# Designing a Helical Binder for an NrdH-Redoxin

The patch of target that this binder covers is small and mixed in character. It starts at Asp34, at the end of a strand, crosses a loop through Ser36 and Ser37, and runs along a helix from Ala38 to Met46. Ala38, Leu41 and Met46 give it greasy spots, Lys39 and Arg45 positive charge, and Asp34 and Glu43 negative charge. The target is an NrdH-redoxin from Methanomicrobiales, one of a family of small proteins that supply electrons to ribonucleotide reductase.

Target sequence: MGAGFIVYTLEFCPRCEILKEFLSNRQISYTIADMSSAKALTELRMNGVFVQEAPVLQSGKKFLTSKDLFTGDQVNEETVLQLC

The binder is a 93-residue minibinder that meets this patch with its first two helices.

Starting design: NLQVRRFKKFGKSIEEYKKELIKRQEDGRLSEEERRRNKRKIRIFIEFIIEQAFMLRRFLQENAGRLSEEDIRLLKEIFRKFLRYIAILERYA

The predicted pose of the binder on its target:
Amino acid sequence: MGAGFIVYTLEFCPRCEILKEFLSNRQISYTIADMSSAKALTELRMNGVFVQEAPVLQSGKKFLTSKDLFTGDQVNEETVLQLC
Amino acid sequence: NLQVRRFKKFGKSIEEYKKELIKRQEDGRLSEEERRRNKRKIRIFIEFIIEQAFMLRRFLQENAGRLSEEDIRLLKEIFRKFLRYIAILERYA
């Protein structure tokens, strides 16, 4: 089950759309967490993630921030796939 | 006004999460570890509400002349709710 992959997103977020498309094209299952919600922001802080820039990708106990995930508007493919 | 919408949306999110955390803390079936983890979430959540309350107060001070009377009343109500939620949650932290 792909319940271990969570994409933290915001509205009007091009990088969020790029990441979701990247995962979907590779048939990697994920769920969405609304990064504007108190619950999502609390959960991120619980795990030592203090950035507020979307997206954030969670796989189990591992978190990748937007800075980790992207070079410009391109997904750092090797970085993401290492979480698989 | 985009900032007014953000405060309203976040206010609803805060109310919902407060209920969730308190309900869980009052659940007699939680293990000691689960209870401690929930308390840590409550403490972090209190910090978020305090930050939002400060931002809302500052927003009102800086923008009252540009807001409708209805929006001002609503934002002041949200601010008072944030203060009340902090007090309630601190009993569980």

Both the structures and the verdicts on binding below were computed, not measured. Each mutant was compared with the best design so far, and its edits were carried forward only if it became the new best.

## Lysine in place of Glu51

Glu51, on the binder's second helix, formed a salt bridge with the target's Arg45. The edit put a positive charge where a negative one had been. It was predicted to be harmless, with binding about level, and the best design so far stayed as it was. Lys51 lost the salt bridge and only grazed the target's Gln52. A few new contacts formed elsewhere, including the binder's Phe10 against the target's Ser37, and these may have offset the loss.

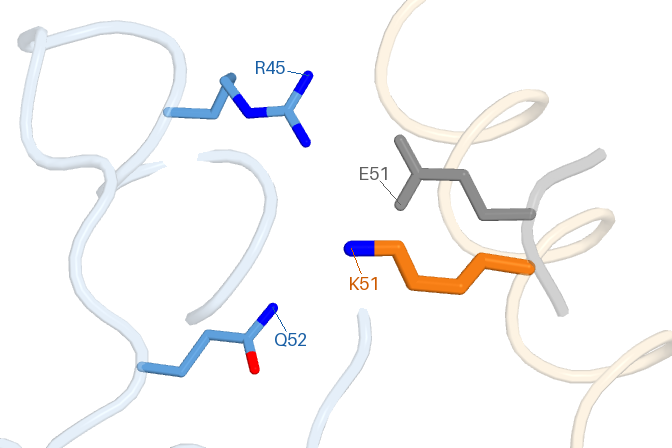
Lysine in place of the binder's Glu51, with the old side chain in gray, the new one in orange and the target's Arg45 and Gln52 in blue. These views use one predicted model apiece and draw its polar contacts as dashes; the description keeps to bonds found in a majority of the models.

## Tryptophan in place of Ser13, leucine in place of Lys41

Ser13, on the first helix, rested on the target's Ser37, and its side chain hydrogen-bonded to the backbone of Ala38. Lys41, on the second helix, paired with the target's Glu43 and lay against Met46. This mutant changed both. Predicted binding was far weaker, and the edits were dropped. The binder could not be placed reliably, so there were no new contacts to read. Tryptophan is much bulkier than serine and may not have fitted, but the mutant cannot separate the two edits.

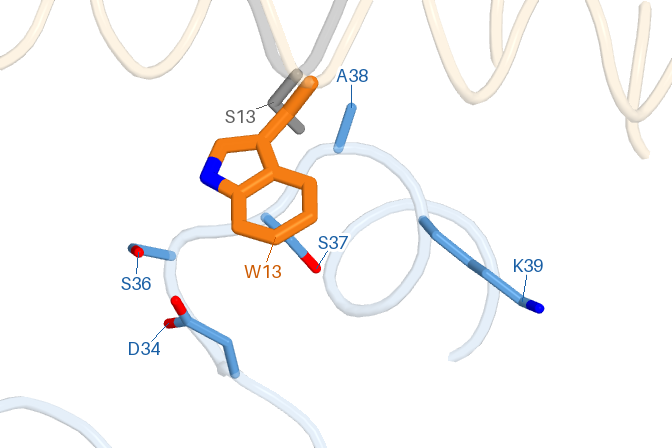
Tryptophan in place of the binder's Ser13, near the target's Asp34, Ser36, Ser37, Ala38 and Lys39.

## Proline in place of Glu47

Glu47 sat within the second helix and made only slight contact with the target's Arg45. Proline there was predicted to diminish binding, plainly though not drastically, and the best design so far was kept. Pro47 had no lasting contact with the target. Since so little contact was lost, the likelier cause is the helix itself, because proline disrupts helical hydrogen bonding.

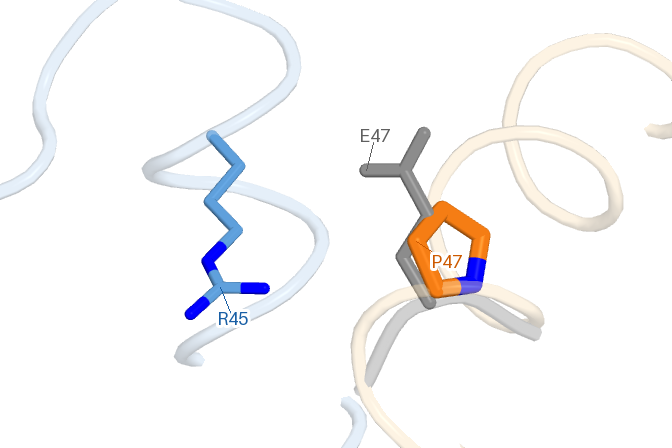
Proline in place of the binder's Glu47, with the target's Arg45.

## Tryptophan in place of Ser13, methionine in place of Ile14

Tryptophan was tried again at position 13, this time beside an edit to Ile14, which had only brushed the target's Ala38. Ser13 still had its contact with the target's Ser37 and its hydrogen bond to the backbone of Ala38. The mutant underperformed the best design so far in silico by a wide margin. Once more the model gave no trustworthy placement. Tryptophan at 13 was common to both of these failures, so its bulk is a reasonable suspect, though it was never tested alone.

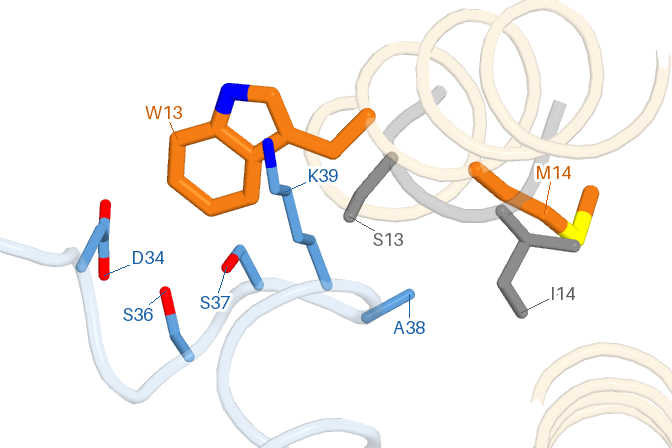
Tryptophan in place of the binder's Ser13 and methionine in place of Ile14, near the target's Asp34, Ser36, Ser37, Ala38 and Lys39.

## Methionine in place of Phe10

Phe10, on the first helix, lay against the target's Ser36 and Ala38. The edit exchanged its aromatic ring for a slimmer, flexible chain. Predicted affinity rose, and this mutant became the best design so far, with Met10 carried forward. Met10 kept Ala38 but lost Ser36, and the binder's Phe45 loosened its hold on Ala38. Fewer contacts do not explain a gain. A flexible side chain may simply settle more easily here.

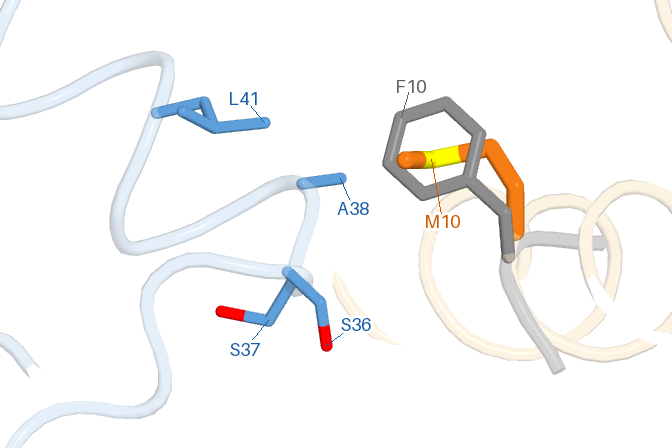
Methionine in place of the binder's Phe10, near the target's Ser36, Ser37, Ala38 and Leu41.

## Leucine in place of Lys9, methionine in place of Ser13

Lys9 formed a salt bridge with the target's Asp34 and a hydrogen bond to Ser36, while the side chain of Ser13 hydrogen-bonded to the backbone of Ala38. Both polar residues became greasy ones. The pair was predicted to be very harmful and was not kept. Leu9 held nothing on the target, Met13 touched only Ser37, and the binder's Met10 came away from Ala38. Losing polar partners on both sides of Met10 probably hurt, but the share of each edit is unknown.

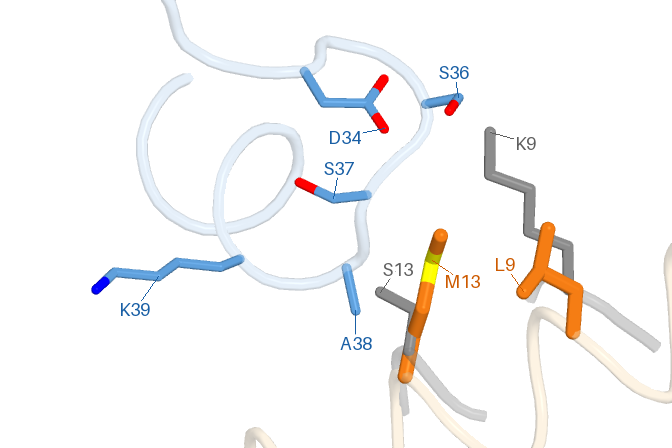
Methionine in place of the binder's Ser13 and leucine in place of Lys9, near the target's Asp34, Ser36, Ser37, Ala38 and Lys39.

## Phenylalanine in place of Ser13, leucine in place of Arg40

Ser13 again offered its hydrogen bond to the backbone of the target's Ala38. Arg40, on the second helix, lay against Met46 and hydrogen-bonded to its backbone. With both replaced, predicted binding was far weaker, and the best design so far stood. Phe13 reached the target's Ser36 and Ser37, and Leu40 still touched Met46. However, the binder's Lys9 lost its salt bridge with Asp34, and Tyr17 lost Ala38. A large ring at 13 may have pushed neighbors out of place, though the edit at 40 could have contributed.

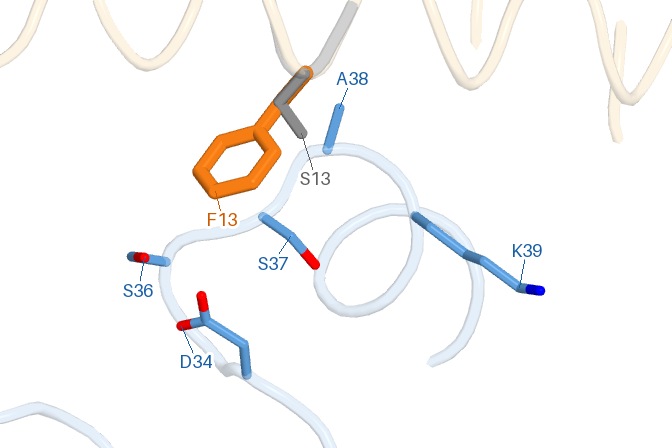
Phenylalanine in place of the binder's Ser13, near the target's Asp34, Ser36, Ser37, Ala38 and Lys39.

## Glutamine in place of Glu20, valine in place of Ile44

Glu20, on the first helix, held the target's Lys39 through a salt bridge. Ile44, on the second, nestled against Arg45 and Met46. The first edit removed a charge and the second trimmed a greasy side chain. Together they left predicted binding essentially unchanged, and neither was adopted. Gln20 scarcely met Lys39, while Val44 touched Thr42, Arg45 and Met46. Valine is nearly as greasy as isoleucine, which may be why the second helix kept its grip.

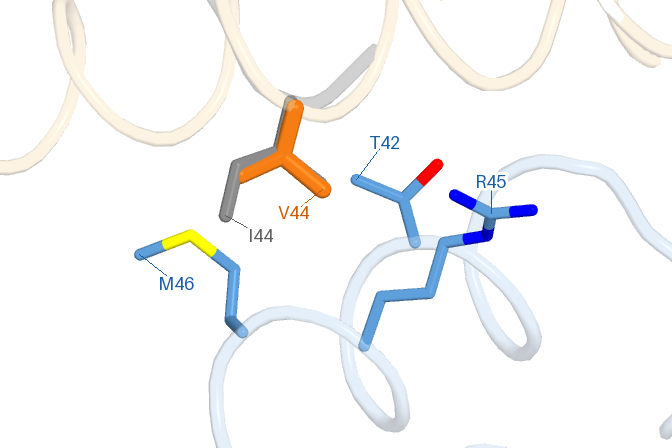
Valine in place of the binder's Ile44, near the target's Thr42, Arg45 and Met46.

## Histidine in place of Phe48

Phe48, on the second helix, covered the target's Ala38, Leu41 and Arg45. Histidine keeps a ring but is smaller and more polar. Predicted affinity fell, and Phe48 was retained. His48 held on to Ala38 alone. The binder's Lys41 and Phe45 gained contacts with Thr42 and Ala38 respectively, but Met10 lost its own hold on Ala38. A polar ring is probably a poor match for greasy Leu41.

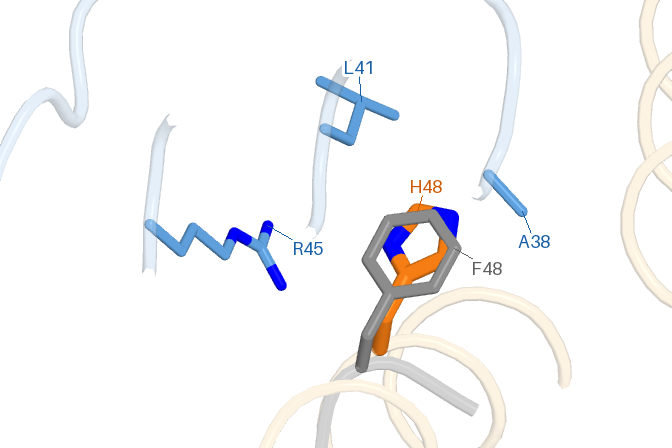
Histidine in place of the binder's Phe48, near the target's Ala38, Leu41 and Arg45.

## Leucine in place of Phe48

The same position was then given a side chain that is greasy but not aromatic. Phe48 was still touching the target's Ala38, Leu41 and Arg45. This edit was predicted to be harmless: it matched the best design so far without displacing it. Leu48 reached all three of those residues, and the binder's Phe45 regained Ala38. Taken with the histidine mutant, this suggests that greasiness matters more here than a ring.

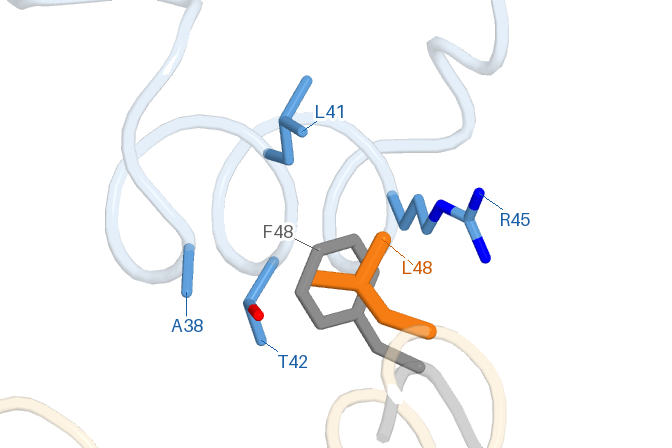
Leucine in place of the binder's Phe48, near the target's Ala38, Leu41, Thr42 and Arg45.

## Arginine in place of Lys9

Lys9 bridged to the target's Asp34 and hydrogen-bonded to Ser36. Arginine keeps the positive charge on a longer, bulkier side chain. In silico, the mutant neither outperformed nor underperformed the best design so far, which was left alone. Arg9 gave up both partners and only skimmed the target's Glu11. Those two polar contacts therefore seem to add little to the prediction by themselves.

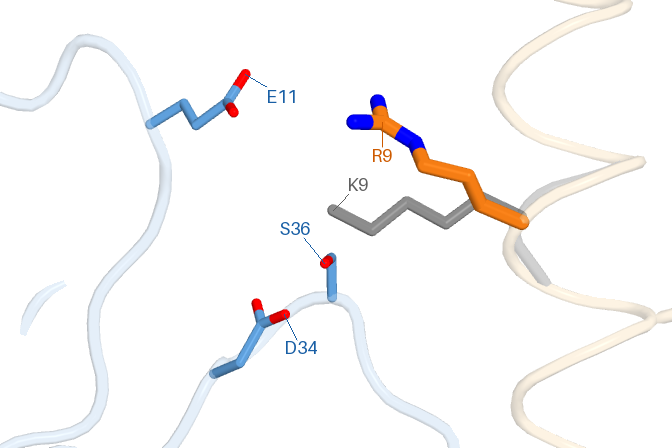
Arginine in place of the binder's Lys9, near the target's Glu11, Asp34 and Ser36.

## Leucine in place of Arg37, glycine in place of Ala64

Arg37, on the second helix, lay against the target's Met46, whereas Ala64 had no lasting contact with the target. Predicted binding held steady with both edits in place, and neither was carried forward. Leu37 made only faint contact with Met46, and Gly64 made none that lasted. Met46 also had other binder neighbors, which may be why the loss went unnoticed.

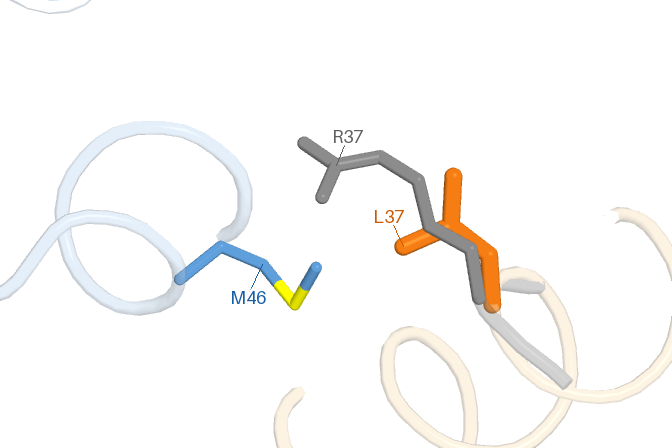
Leucine in place of the binder's Arg37, with the target's Met46.

## Leucine in place of Phe45 and Phe48

Phe45 now made light contact with the target's Ala38 and Thr42, and Phe48 still covered Ala38, Leu41 and Arg45. This mutant replaced both rings with leucine. The pair was predicted to be harmless, and the best design so far did not change. Leu45 kept its light contacts, and Leu48 kept Ala38 and Leu41 but not Arg45. The binder's Glu20 lost contact with Lys39, while Met10 and Ser13 gained Ser36 and Ser37. Leucine is greasy enough, it seems, to stand in for both rings.

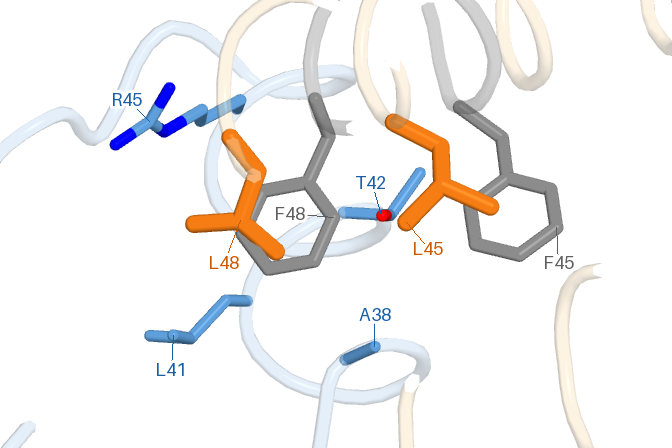
Leucine in place of the binder's Phe48 and Phe45, near the target's Ala38, Leu41, Thr42 and Arg45.

## Methionine in place of Arg6, tyrosine in place of Lys41

Arg6, on the first helix, had no lasting contact with the target. Lys41 formed a salt bridge with Glu43 and lay against Met46. The two edits together were predicted to boost binding, and both were carried forward in a new best design so far. Met6 still touched nothing on the target. Tyr41 hydrogen-bonded to Glu43 and lay against both Glu43 and Met46, although Lys9 lost its bridge to Asp34 and Arg40 its hydrogen bond to the backbone of Met46. Tyrosine's mix of greasy ring and polar hydroxyl may suit this pair of neighbors, but Met6 could also have helped.

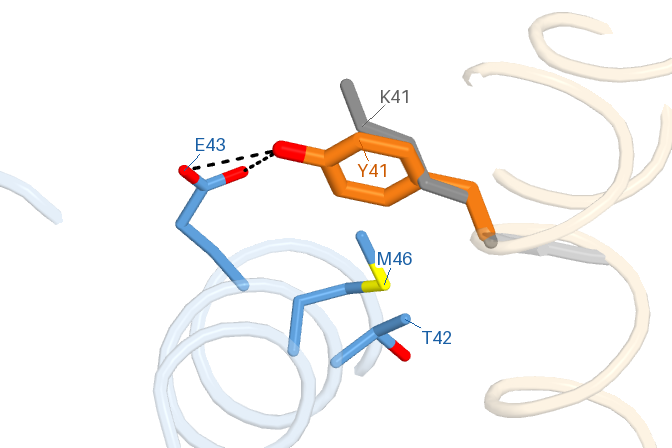
Tyrosine in place of the binder's Lys41, near the target's Thr42, Glu43 and Met46.

## Isoleucine in place of Tyr17

Tyr17, on the first helix, spanned the target's Ala38, Lys39 and Thr42. Isoleucine is greasy but smaller, with neither ring nor hydroxyl. Predicted affinity fell sharply, and Tyr17 stayed. The binder no longer had a dependable placement, so no contacts could be compared. As this was the only edit, the loss belongs to position 17, where isoleucine was probably too small to span the same ground.

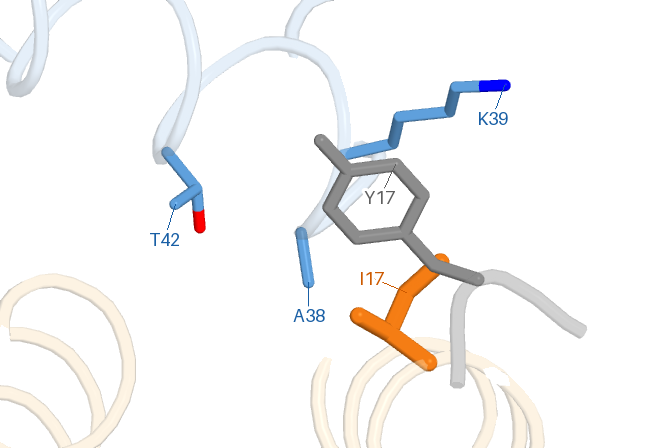
Isoleucine in place of the binder's Tyr17, near the target's Ala38, Lys39 and Thr42.

## Leucine in place of Phe45 and Phe48, with Tyr41 present

The double leucine edit was repeated on the newer background. Phe45 still made light contact with the target's Ala38 and Thr42, and Phe48 covered Ala38, Leu41 and Arg45. Predicted binding was again about equal, so the phenylalanines remained. Leu45 kept its light touch, and Leu48 again lost only Arg45. Glu20 let go of Lys39, while Lys9 recovered its bridge to Asp34. The greasy character preserved at both positions may account for the tolerance.

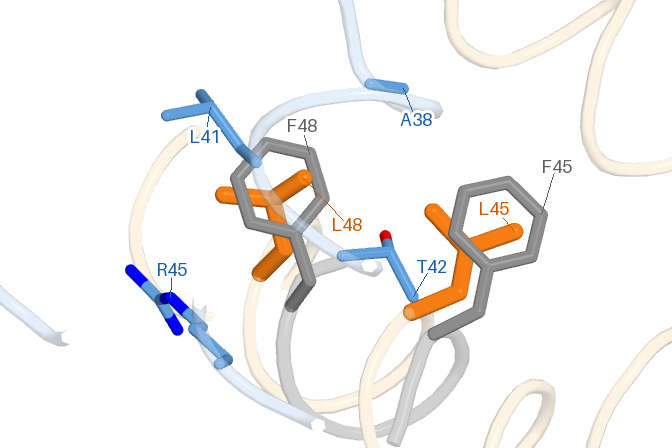
Leucine in place of the binder's Phe48 and Phe45, near the target's Ala38, Leu41, Thr42 and Arg45.

## Serine in place of Tyr17, tryptophan in place of Arg40

Tyr17 still spanned the target's Ala38, Lys39 and Thr42, and Arg40 lay against Met46. One edit shrank a large side chain, and the other brought in a bulky ring. The mutant was predicted to be severely harmful and was set aside. No reliable placement emerged. Serine is far too small to cover what tyrosine covered, which fits the isoleucine result, but Trp40 may share the blame.

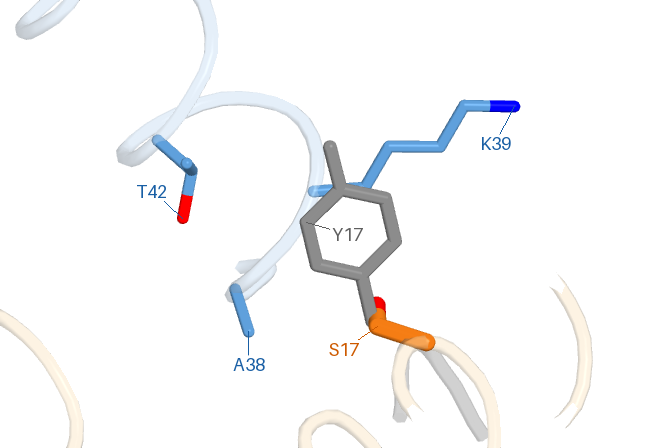
Serine in place of the binder's Tyr17, near the target's Ala38, Lys39 and Thr42.

## Histidine in place of Phe45

Phe45 had only light contact with the target's Ala38 and Thr42. Histidine keeps a ring but adds polarity. It underperformed the best design so far in silico, and by a large margin. His45 touched the same two residues just as lightly, though the binder's Met10 lost Ala38. These contacts do not account for so large a drop. Polarity in a greasy setting is one possible cause.

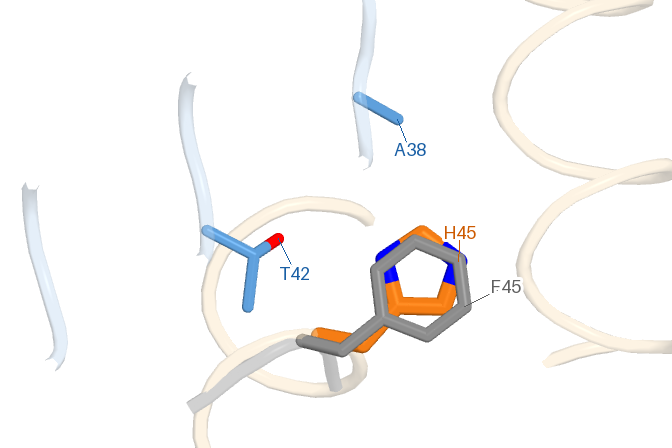
Histidine in place of the binder's Phe45, near the target's Ala38 and Thr42.

## The best design overall

The best design is therefore the one carrying Met6, Met10 and Tyr41. Its predicted binding is far stronger than that of the starting design, and its interface is modelled with confidence.

Final design: NLQVRMFKKMGKSIEEYKKELIKRQEDGRLSEEERRRNKRYIRIFIEFIIEQAFMLRRFLQENAGRLSEEDIRLLKEIFRKFLRYIAILERYA

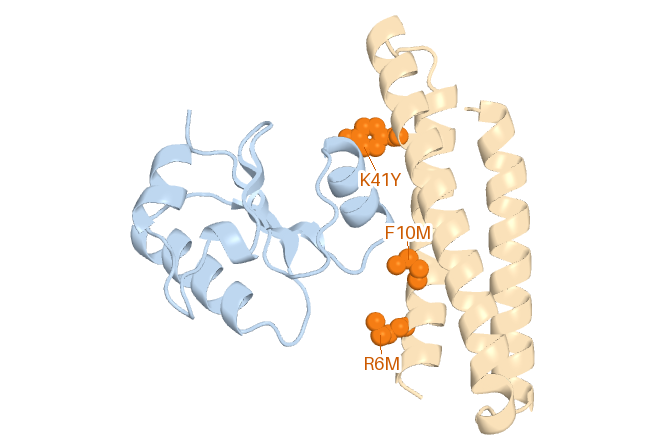
The whole final complex, with the target in pale blue, the binder in pale orange and the side chains that differ from the start as orange spheres.

## What this target wants from a binder

The predictions favor a large aromatic side chain at binder position 17, where tyrosine covers the target's Ala38, Lys39 and Thr42. Isoleucine alone was very harmful there, and serine fared no better in company with another edit. At 13, they favor keeping the small, polar serine that hydrogen-bonds to the backbone of Ala38. Tryptophan, methionine and phenylalanine all came with large losses, though never as lone edits.

Positions 45 and 48 call for greasy side chains. Leucine was tolerated at 48 alone and at both together, while histidine was harmful at either. At 10, flexible methionine was preferred to phenylalanine. At 41, tyrosine looks well suited to Glu43 and Met46, with the caveat that it arrived together with Met6.

The charged contacts were more forgiving. Changes at 9 and 51 were harmless alone, as were those at 20 and 37 alongside a second edit. Position 40 remains unsettled, since both of its edits came with changes at sensitive positions. What the predictions advise against is proline at 47, within the second helix, polar rings at 45 and 48, and, more tentatively, bulk at 13.